The target, a peptidyl-prolyl cis-trans isomerase from Bacteroidota: MTESGSGLRYMIYEEGNGLTAKKGILATINYSIKVITGDIVYSSRQDGPLTFIVGKGEVISGLEEGILLLNVGDKAKFIIPSHLAYGLVGDGNLIPAKTTLIYDIELLNLKQPN

The starting design, an 85-residue minibinder: MRRWLAGLSPEMREAVREGAGFTGPPPPSYRMPARRIERHLLKVIAVASDPDLSPAERDHLYHAIRMVYGALLAAEAEEEAEEQQ

In silico complex, binder last:
Amino acid sequence: MTESGSGLRYMIYEEGNGLTAKKGILATINYSIKVITGDIVYSSRQDGPLTFIVGKGEVISGLEEGILLLNVGDKAKFIIPSHLAYGLVGDGNLIPAKTTLIYDIELLNLKQPN
Amino acid sequence: MRRWLAGLSPEMREAVREGAGFTGPPPPSYRMPARRIERHLLKVIAVASDPDLSPAERDHLYHAIRMVYGALLAAEAEEEAEEQQ
Repeated sequence: MTESGSGLRYMIYEEGNGLTAKKGILATINYSIKVITGDIVYSSRQDGPLTFIVGKGEVISGLEEGILLLNVGDKAKFIIPSHLAYGLVGDGNLIPAKTTLIYDIELLNLKQPN
Repeated sequence: MRRWLAGLSPEMREAVREGAGFTGPPPPSYRMPARRIERHLLKVIAVASDPDLSPAERDHLYHAIRMVYGALLAAEAEEEAEEQQ
């Protein structure tokens, strides 16, 4: 696994051949999210894909950084320390305070927001 | 208008206002009743008000405030639309 300067760790384990994500573009992802010592707490299998504008702060900062590394069609695993995730408070639901997360991501699509 | 907004410092109120620009569906971690998202947001605001936070911790918590407030507005809009049917 590769570690960035922020402490984000990542591995792209399946490579696509599409466009690379960038700030301002609308991204759609499949995901599964688990706490590092537990089961999956959220997944797109249950809730459907997530669509968001990259760089707008709509998702945790670890995902904001990580998505910029991906091409459409990539599958990647991210290990996200809590200061890049839900930090001192958690998410108020299934993710406790000070919890490292594992995101398993497939970048499904990129398009200009219109 | 939410009564707790009036009690925020100007800086904190601006952070909340920036989250109002979020237009997508709530992130998966905030798929819960709007009243629970609001309760969580108030907890995040309280932690973010600690004067002993480092600049990095403060920036992280303000990012969280924007994200959670955007999710709150999206959840409230969905609940309001469902009630009008």

The site consisted mostly of target loops. One ran from Lys56 through Glu58 to the hydrophobic Val59 and Ile60. Another ran from Ser82 to Asn93, offering Tyr86, Leu88, Val89, Asp91 and backbone groups available for hydrogen bonding. Strands contributed Tyr31 and Tyr42. The binder met this surface with a long loop and its third and fourth helices.

All structures and outcomes here came from computation, and no affinity was measured. Each design was compared with the template, meaning the best design up to that point, and every change was made in the binder.

With Tyr30Pro, predicted affinity decreased sharply. In the binder's loop, Tyr30 had rested against target Tyr86 and Asp91. Proline removes both the aromatic ring and the backbone NH, and restricts the loop's shape. Any of these could have mattered, but the new complex could not be placed reliably enough to tell.

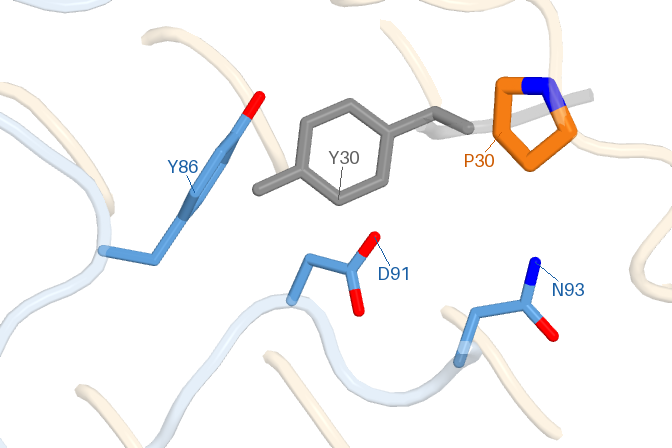
Tyr30Pro near target Tyr86, Asp91 and Asn93, with the old side chain in gray, the new one in orange and target residues in blue. Each close-up shows one of several predicted models, with close polar atoms joined by dashes; the text follows the consensus of the predictions, so the two can differ.

The Ala64Ile design was expected to be a much stronger binder and became the template. Alanine, in helix 4, had made no consistent contact, whereas isoleucine reached target Tyr86. The larger nonpolar side chain probably filled a gap beside the ring. Nearby, binder His60 lost contact with target Gly87 but gained a hydrogen bond to the backbone of Ala85, and binder His63 met target Ser61.

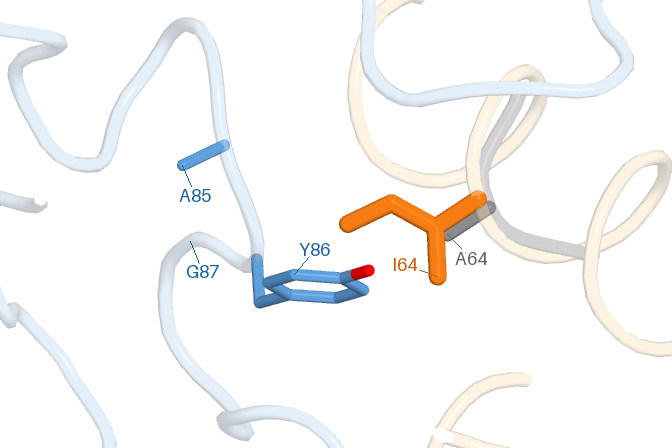
Ala64Ile with target Ala85, Tyr86 and Gly87.

His63Lys left predicted affinity about the same and was not kept. This helix 4 histidine had touched target Gly57 and Ser61 and hydrogen-bonded to the backbone of Val59. Lysine only grazed Ser61, while binder Leu61 gained contact with target Val89. Either the histidine's contacts contributed little, or their loss was offset.

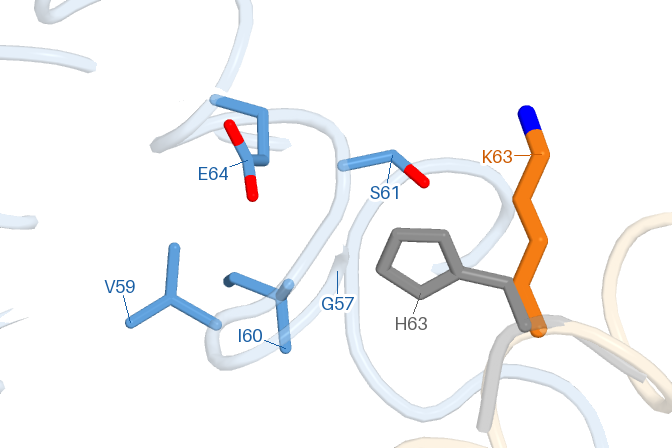
His63Lys with target Gly57, Val59, Ile60, Ser61 and Glu64.

His60Tyr was inferior by the score. From helix 4, histidine had formed hydrogen bonds to the target backbone at Ser82, His83 and Ala85, and lain against His83 through Ala85. Tyrosine exchanged all this for contact with target Gly87. Its hydroxyl, at the far end of a larger ring, was probably poorly placed for those backbone groups.

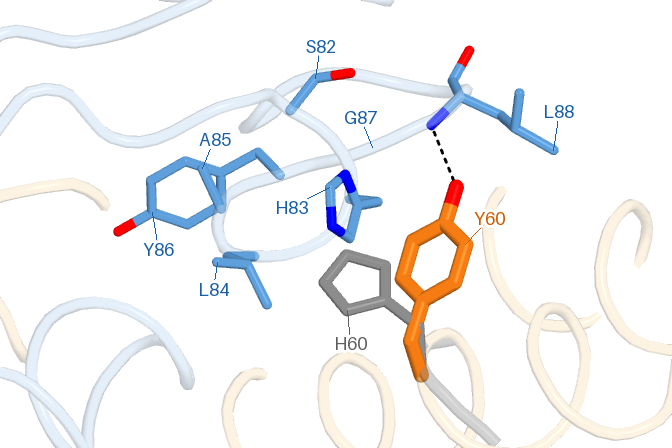
His60Tyr beside the target loop from Ser82 to Leu88.

Met67Arg made the design far less likely to bind, by the model. The helix 4 methionine had nestled among target Glu58, Val59, Ile60 and Tyr86. Arginine lost Tyr86 and added Gly57, and binder His63 lost its hold on target Val59 and Ser61. Placing a charge in this largely hydrophobic patch probably cost more than the nearby Glu58 could repay.

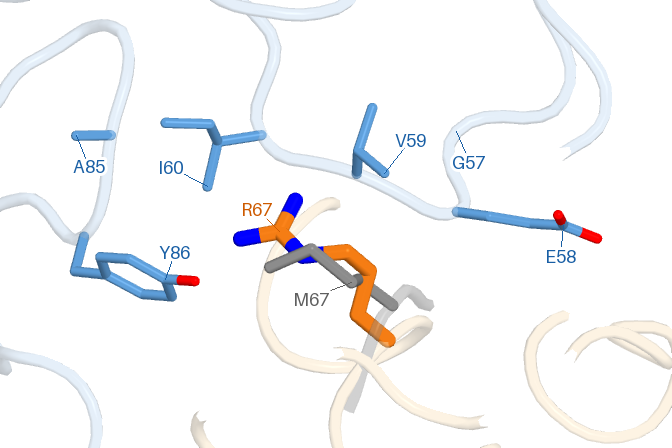
Met67Arg with target Gly57 to Ile60, Ala85 and Tyr86.

Tyr30Glu decreased predicted affinity. The loop's tyrosine had leaned on target Tyr86, but glutamate found no lasting partner. Binder Val47 also lost target Leu88, although binder Arg36 gained a hydrogen bond to the backbone of target Gly92. Losing the ring was a plausible cause, and a negative charge may have been unwelcome near target Asp91.

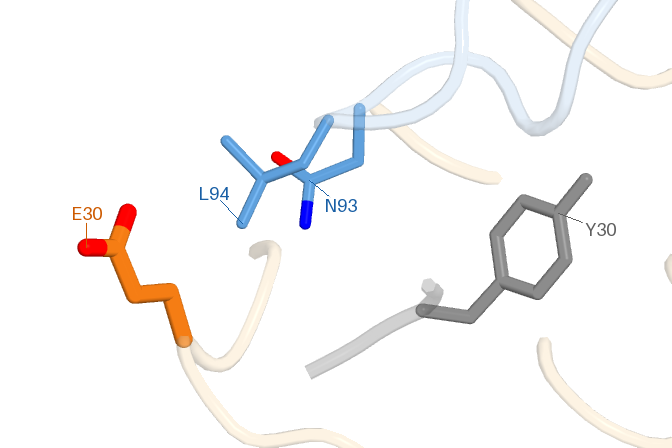
Tyr30Glu with target Asn93 and Leu94, the old binder overlaid on the new pose.

Arg36Tyr was about level by the score, so the template stood. In helix 3, arginine had only brushed target Gly92 and Asn93, and tyrosine made no persistent contact. Although some contacts shifted elsewhere, the position appeared peripheral, with little to lose.

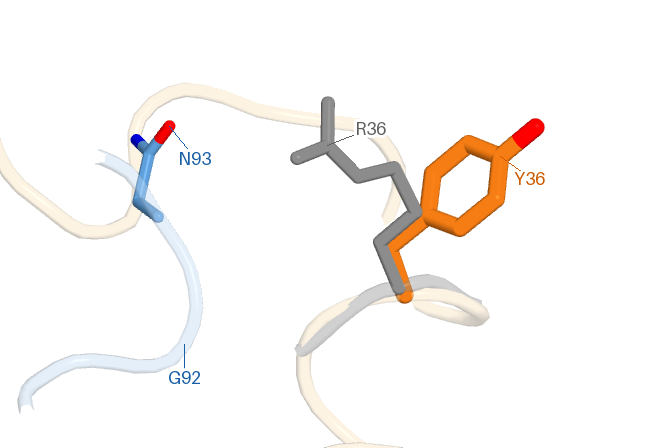
Arg36Tyr near target Gly92 and Asn93.

With His60Asn, predicted affinity increased, and the change joined Ile64 in the template. Asparagine kept the hydrogen bonds to the backbone of target His83 and Ala85, though not Ser82. Binder Glu57 also gained contact with target Leu88, and binder His63 with target Ile60. Unlike tyrosine, the compact amide could still bond to the target loop, and it may have let the helix settle better than histidine had.

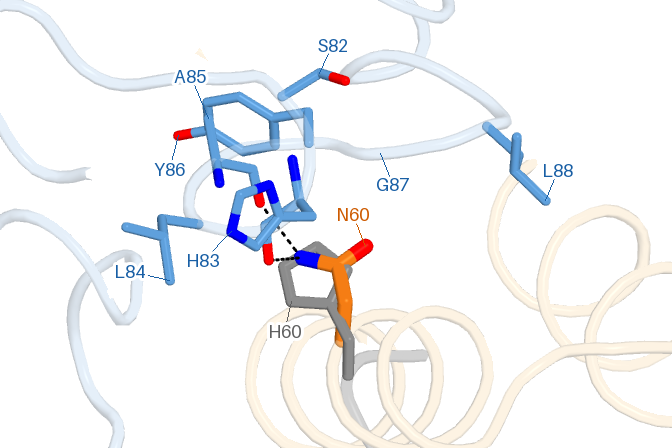
His60Asn beside target Ser82 to Leu88.

Ser29Ala was about as likely to bind as the template, by the model, and was set aside. Serine, in the binder's loop, had hydrogen-bonded to target Asp91. Alanine could not do so, but stayed against Asp91 and also touched target Tyr42. A hydrogen bond that competes with water often yields little net benefit, which may have been the case here.

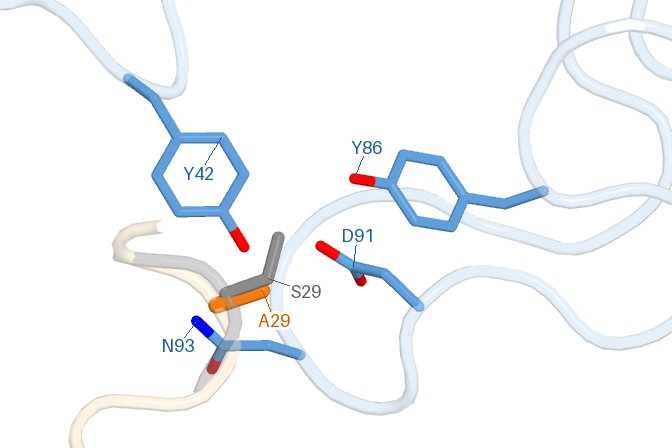
Ser29Ala with target Tyr42, Tyr86, Asp91 and Asn93.

Leu61Val made no clear difference to predicted affinity and was not adopted. The helix 4 leucine had only skimmed target Leu88 and Val89, and the shorter valine fell out of regular contact, while binder Ala56 met target His83. Such a marginal leucine contact was apparently dispensable.

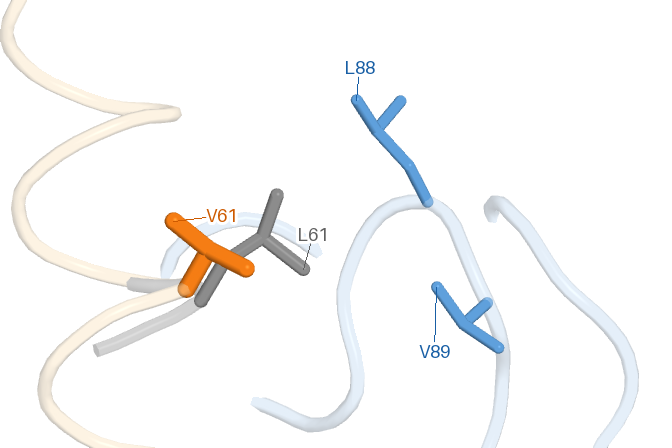
Leu61Val near target Leu88 and Val89.

The Tyr30His design was expected to be a weaker binder. Tyrosine had made only light contact with target Tyr86 and Asp91 in this template, and histidine lay against target Asp47 instead. Its loop neighbours lost partners: binder Pro28 and Arg31 gave up their interactions with Asp47, and binder Ser29 its hydrogen bond to Asp91. Together with proline and glutamate, this suggested that tyrosine helped to position the loop.

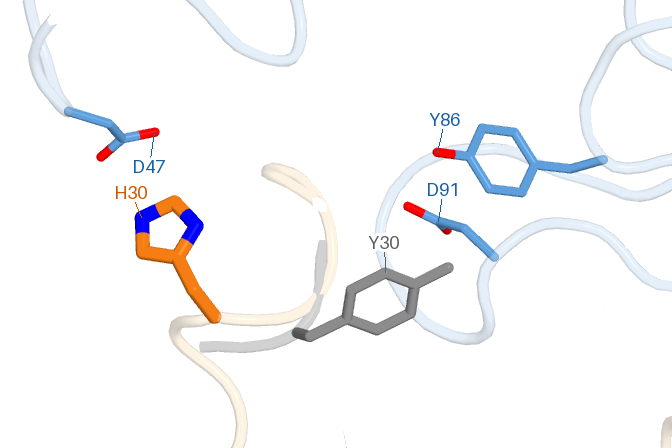
Tyr30His with target Asp47, Tyr86 and Asp91.

Pro25Tyr was inferior to the template by the score. The loop's proline had just reached target Leu50, and tyrosine spread only faint contacts over Leu50, Thr51, Glu58 and Tyr86. Binder Gly21 and Phe22 gained contacts around target Lys56, but binder Thr23 lost target Ile53 and Glu58, and binder Ser29 its hydrogen bond to target Asp91. Proline's rigidity may have supported a more favorable loop shape.

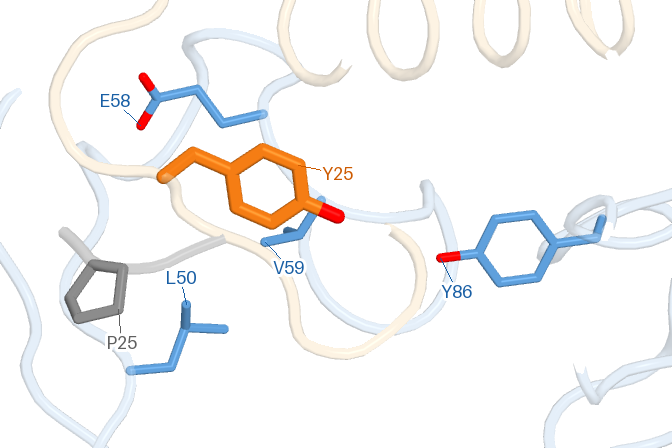
Pro25Tyr with target Leu50, Glu58, Val59 and Tyr86, the old binder overlaid on the new pose.

Phe22Leu made the design more likely to bind, by the model, and entered the template alongside Asn60 and Ile64. Phenylalanine had touched target Glu58, while leucine reached Lys56 as well. Along the binder's loop, the Gly24 backbone gained a hydrogen bond to target Glu58 and Tyr30 one to the backbone of target Asp91, although Thr23 and Pro28 lost contacts. Leucine may have fitted the nonpolar stems of the charged side chains better, allowing the loop to reseat.

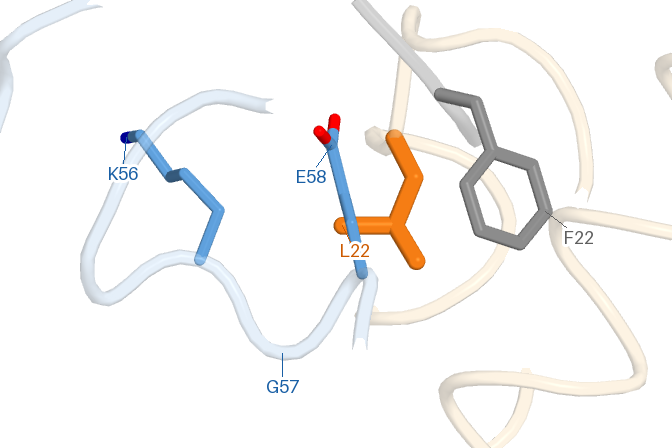
Phe22Leu with target Lys56, Gly57 and Glu58, the old binder overlaid on the new pose.

Met67Trp brought a large decrease in predicted affinity. Tryptophan touched the same target residues as methionine: Glu58, Val59, Ile60 and Tyr86. However, binder Leu22 lost target Lys56 and Glu58, and binder His63 lost a hydrogen bond to the backbone of target Ser61. Though hydrophobic, the rigid indole was probably too bulky and displaced its neighbours.

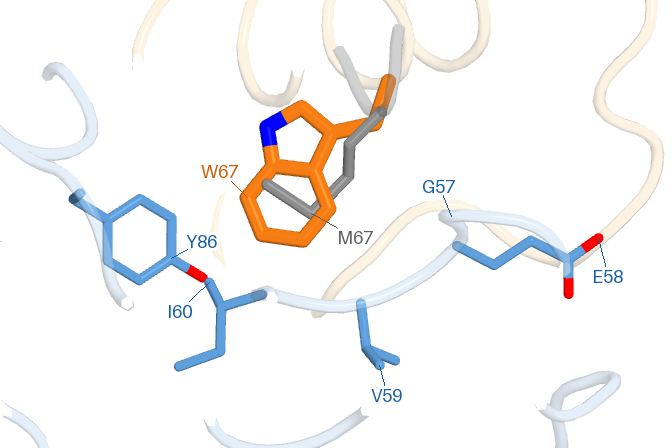
Met67Trp with target Gly57 to Ile60 and Tyr86.

Met67Ile was comparable to the template by the score, and methionine stayed. Isoleucine retained target Glu58, Val59 and Ile60 but not Tyr86, while binder Ser29 gained hydrogen bonds to target Tyr42 and Asn93. Arginine had also lost Tyr86, so that loss alone was unlikely to explain its result. The position seemed to call for a nonpolar side chain of moderate size.

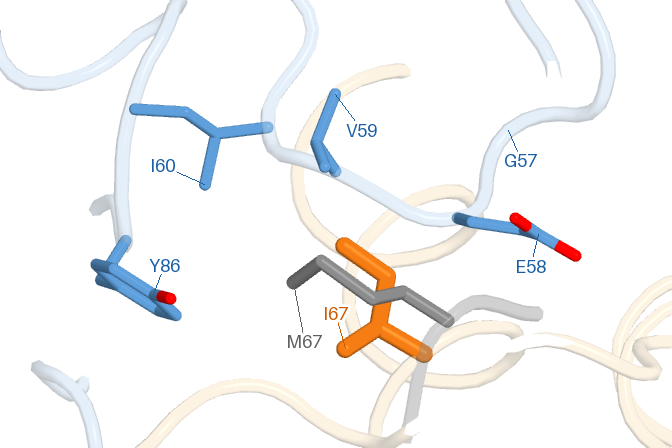
Met67Ile with target Gly57 to Ile60 and Tyr86.

Ser29Ala, now on the template carrying Leu22, again left predicted affinity essentially unchanged and was not kept. Serine's hydrogen bonds to target Tyr86 and Asp91 gave way to simple contact with Tyr42 and Asp91. The hydroxyl appeared optional in this setting too.

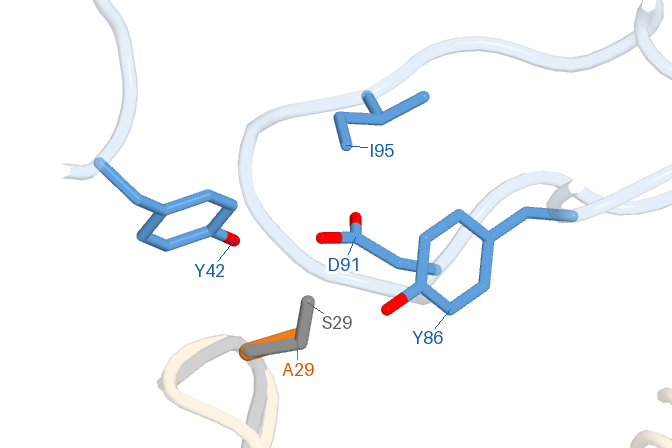
Ser29Ala with target Tyr42, Tyr86, Asp91 and Ile95.

Leu61Val, repeated on the same template, was expected to bind about equally well, and leucine remained. As before, slight contacts with target Leu88 and Val89 disappeared and binder Ala56 met target His83, consistent with a position at the edge of the interface.

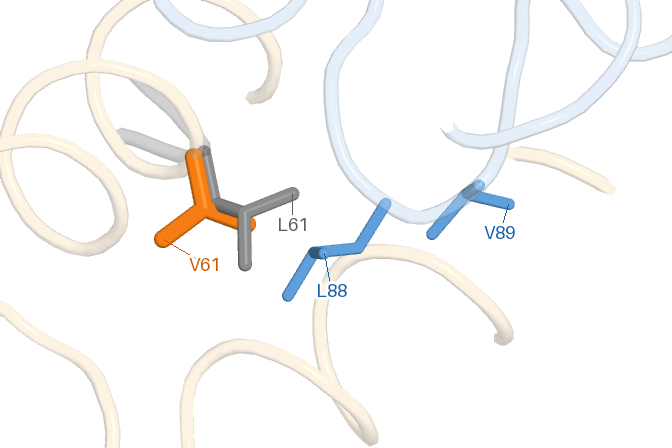
Leu61Val beside target Leu88 and Val89.

Glu57Lys gave a design expected to be a weaker binder. In helix 4, glutamate had lain against target Leu88, which lysine scarcely reached, although binder Leu61 gained target Val89. The looser contact may have contributed, but no charged partner was seen, so the contacts did not show whether reversing the charge mattered.

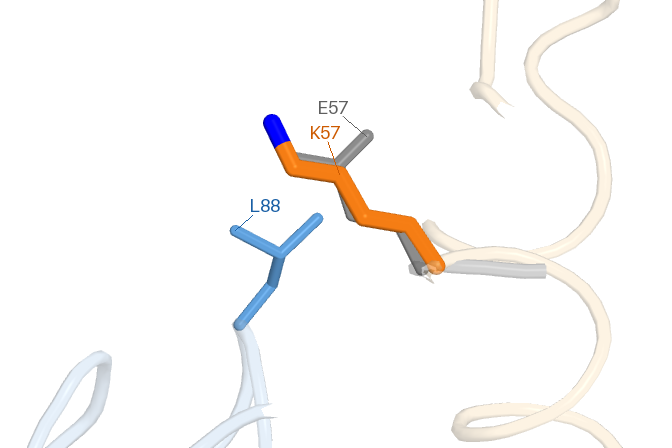
Glu57Lys beside target Leu88.

With Ser29Val, predicted affinity decreased. Like alanine, valine touched target Tyr42 and Asp91 without serine's hydrogen bonds, so their absence was an unlikely explanation. This time, however, binder Pro28 shifted from target Tyr42 to Asp47, and binder Tyr30 lost its contact and hydrogen bond with target Asp91. The branched side chain probably crowded the loop.

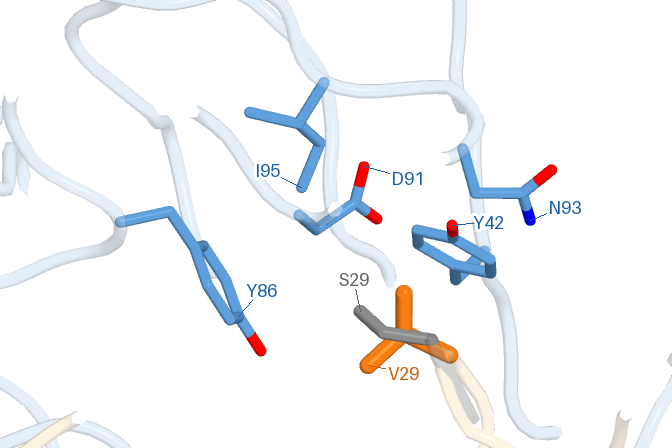
Ser29Val with target Tyr42, Tyr86, Asp91, Asn93 and Ile95.

The best design overall was Phe22Leu + His60Asn + Ala64Ile. It was expected to be a much stronger binder than the starting design, and its interface was predicted with confidence.

Its sequence: MRRWLAGLSPEMREAVREGAGLTGPPPPSYRMPARRIERHLLKVIAVASDPDLSPAERDNLYHIIRMVYGALLAAEAEEEAEEQQ

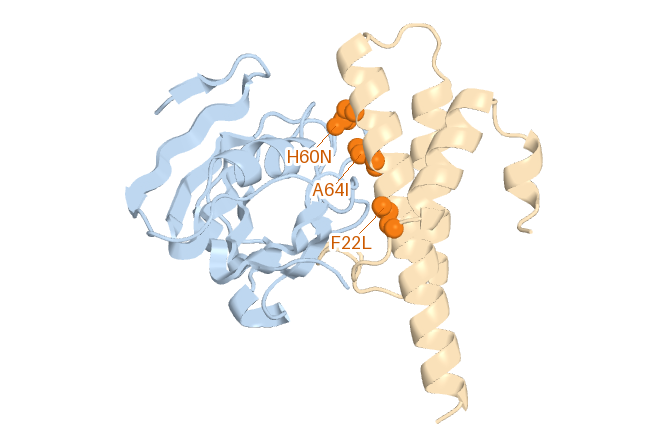
The whole final complex, with the target in pale blue, the binder in pale orange and the side chains of Phe22Leu + His60Asn + Ala64Ile as orange spheres.

Against this target, the predictions favored a fourth helix that combined nonpolar packing with hydrogen bonds to the target backbone. Binder position 64 did best with a hydrophobic side chain, isoleucine, long enough to reach target Tyr86, and position 67 with methionine or isoleucine against target Val59 and Ile60. Position 60 favored a compact polar group, asparagine, bonding to target His83 and Ala85, while glutamate was preferred at 57, beside target Leu88. In helix 3, binder His40, Lys43, Val44 and Val47 surrounded target Val89, though no change tested them.

In the binder's loop, the predictions favored leucine at 22 against target Lys56 and Glu58, proline at 25, a small residue at 29 and tyrosine at 30. Binder positions 36, 61 and 63 tolerated the changes tried, without gain. The changes to avoid, by the model, were above all arginine or tryptophan at 67 and proline at 30, followed by tyrosine at 25 or 60, valine at 29, glutamate or histidine at 30, and lysine at 57.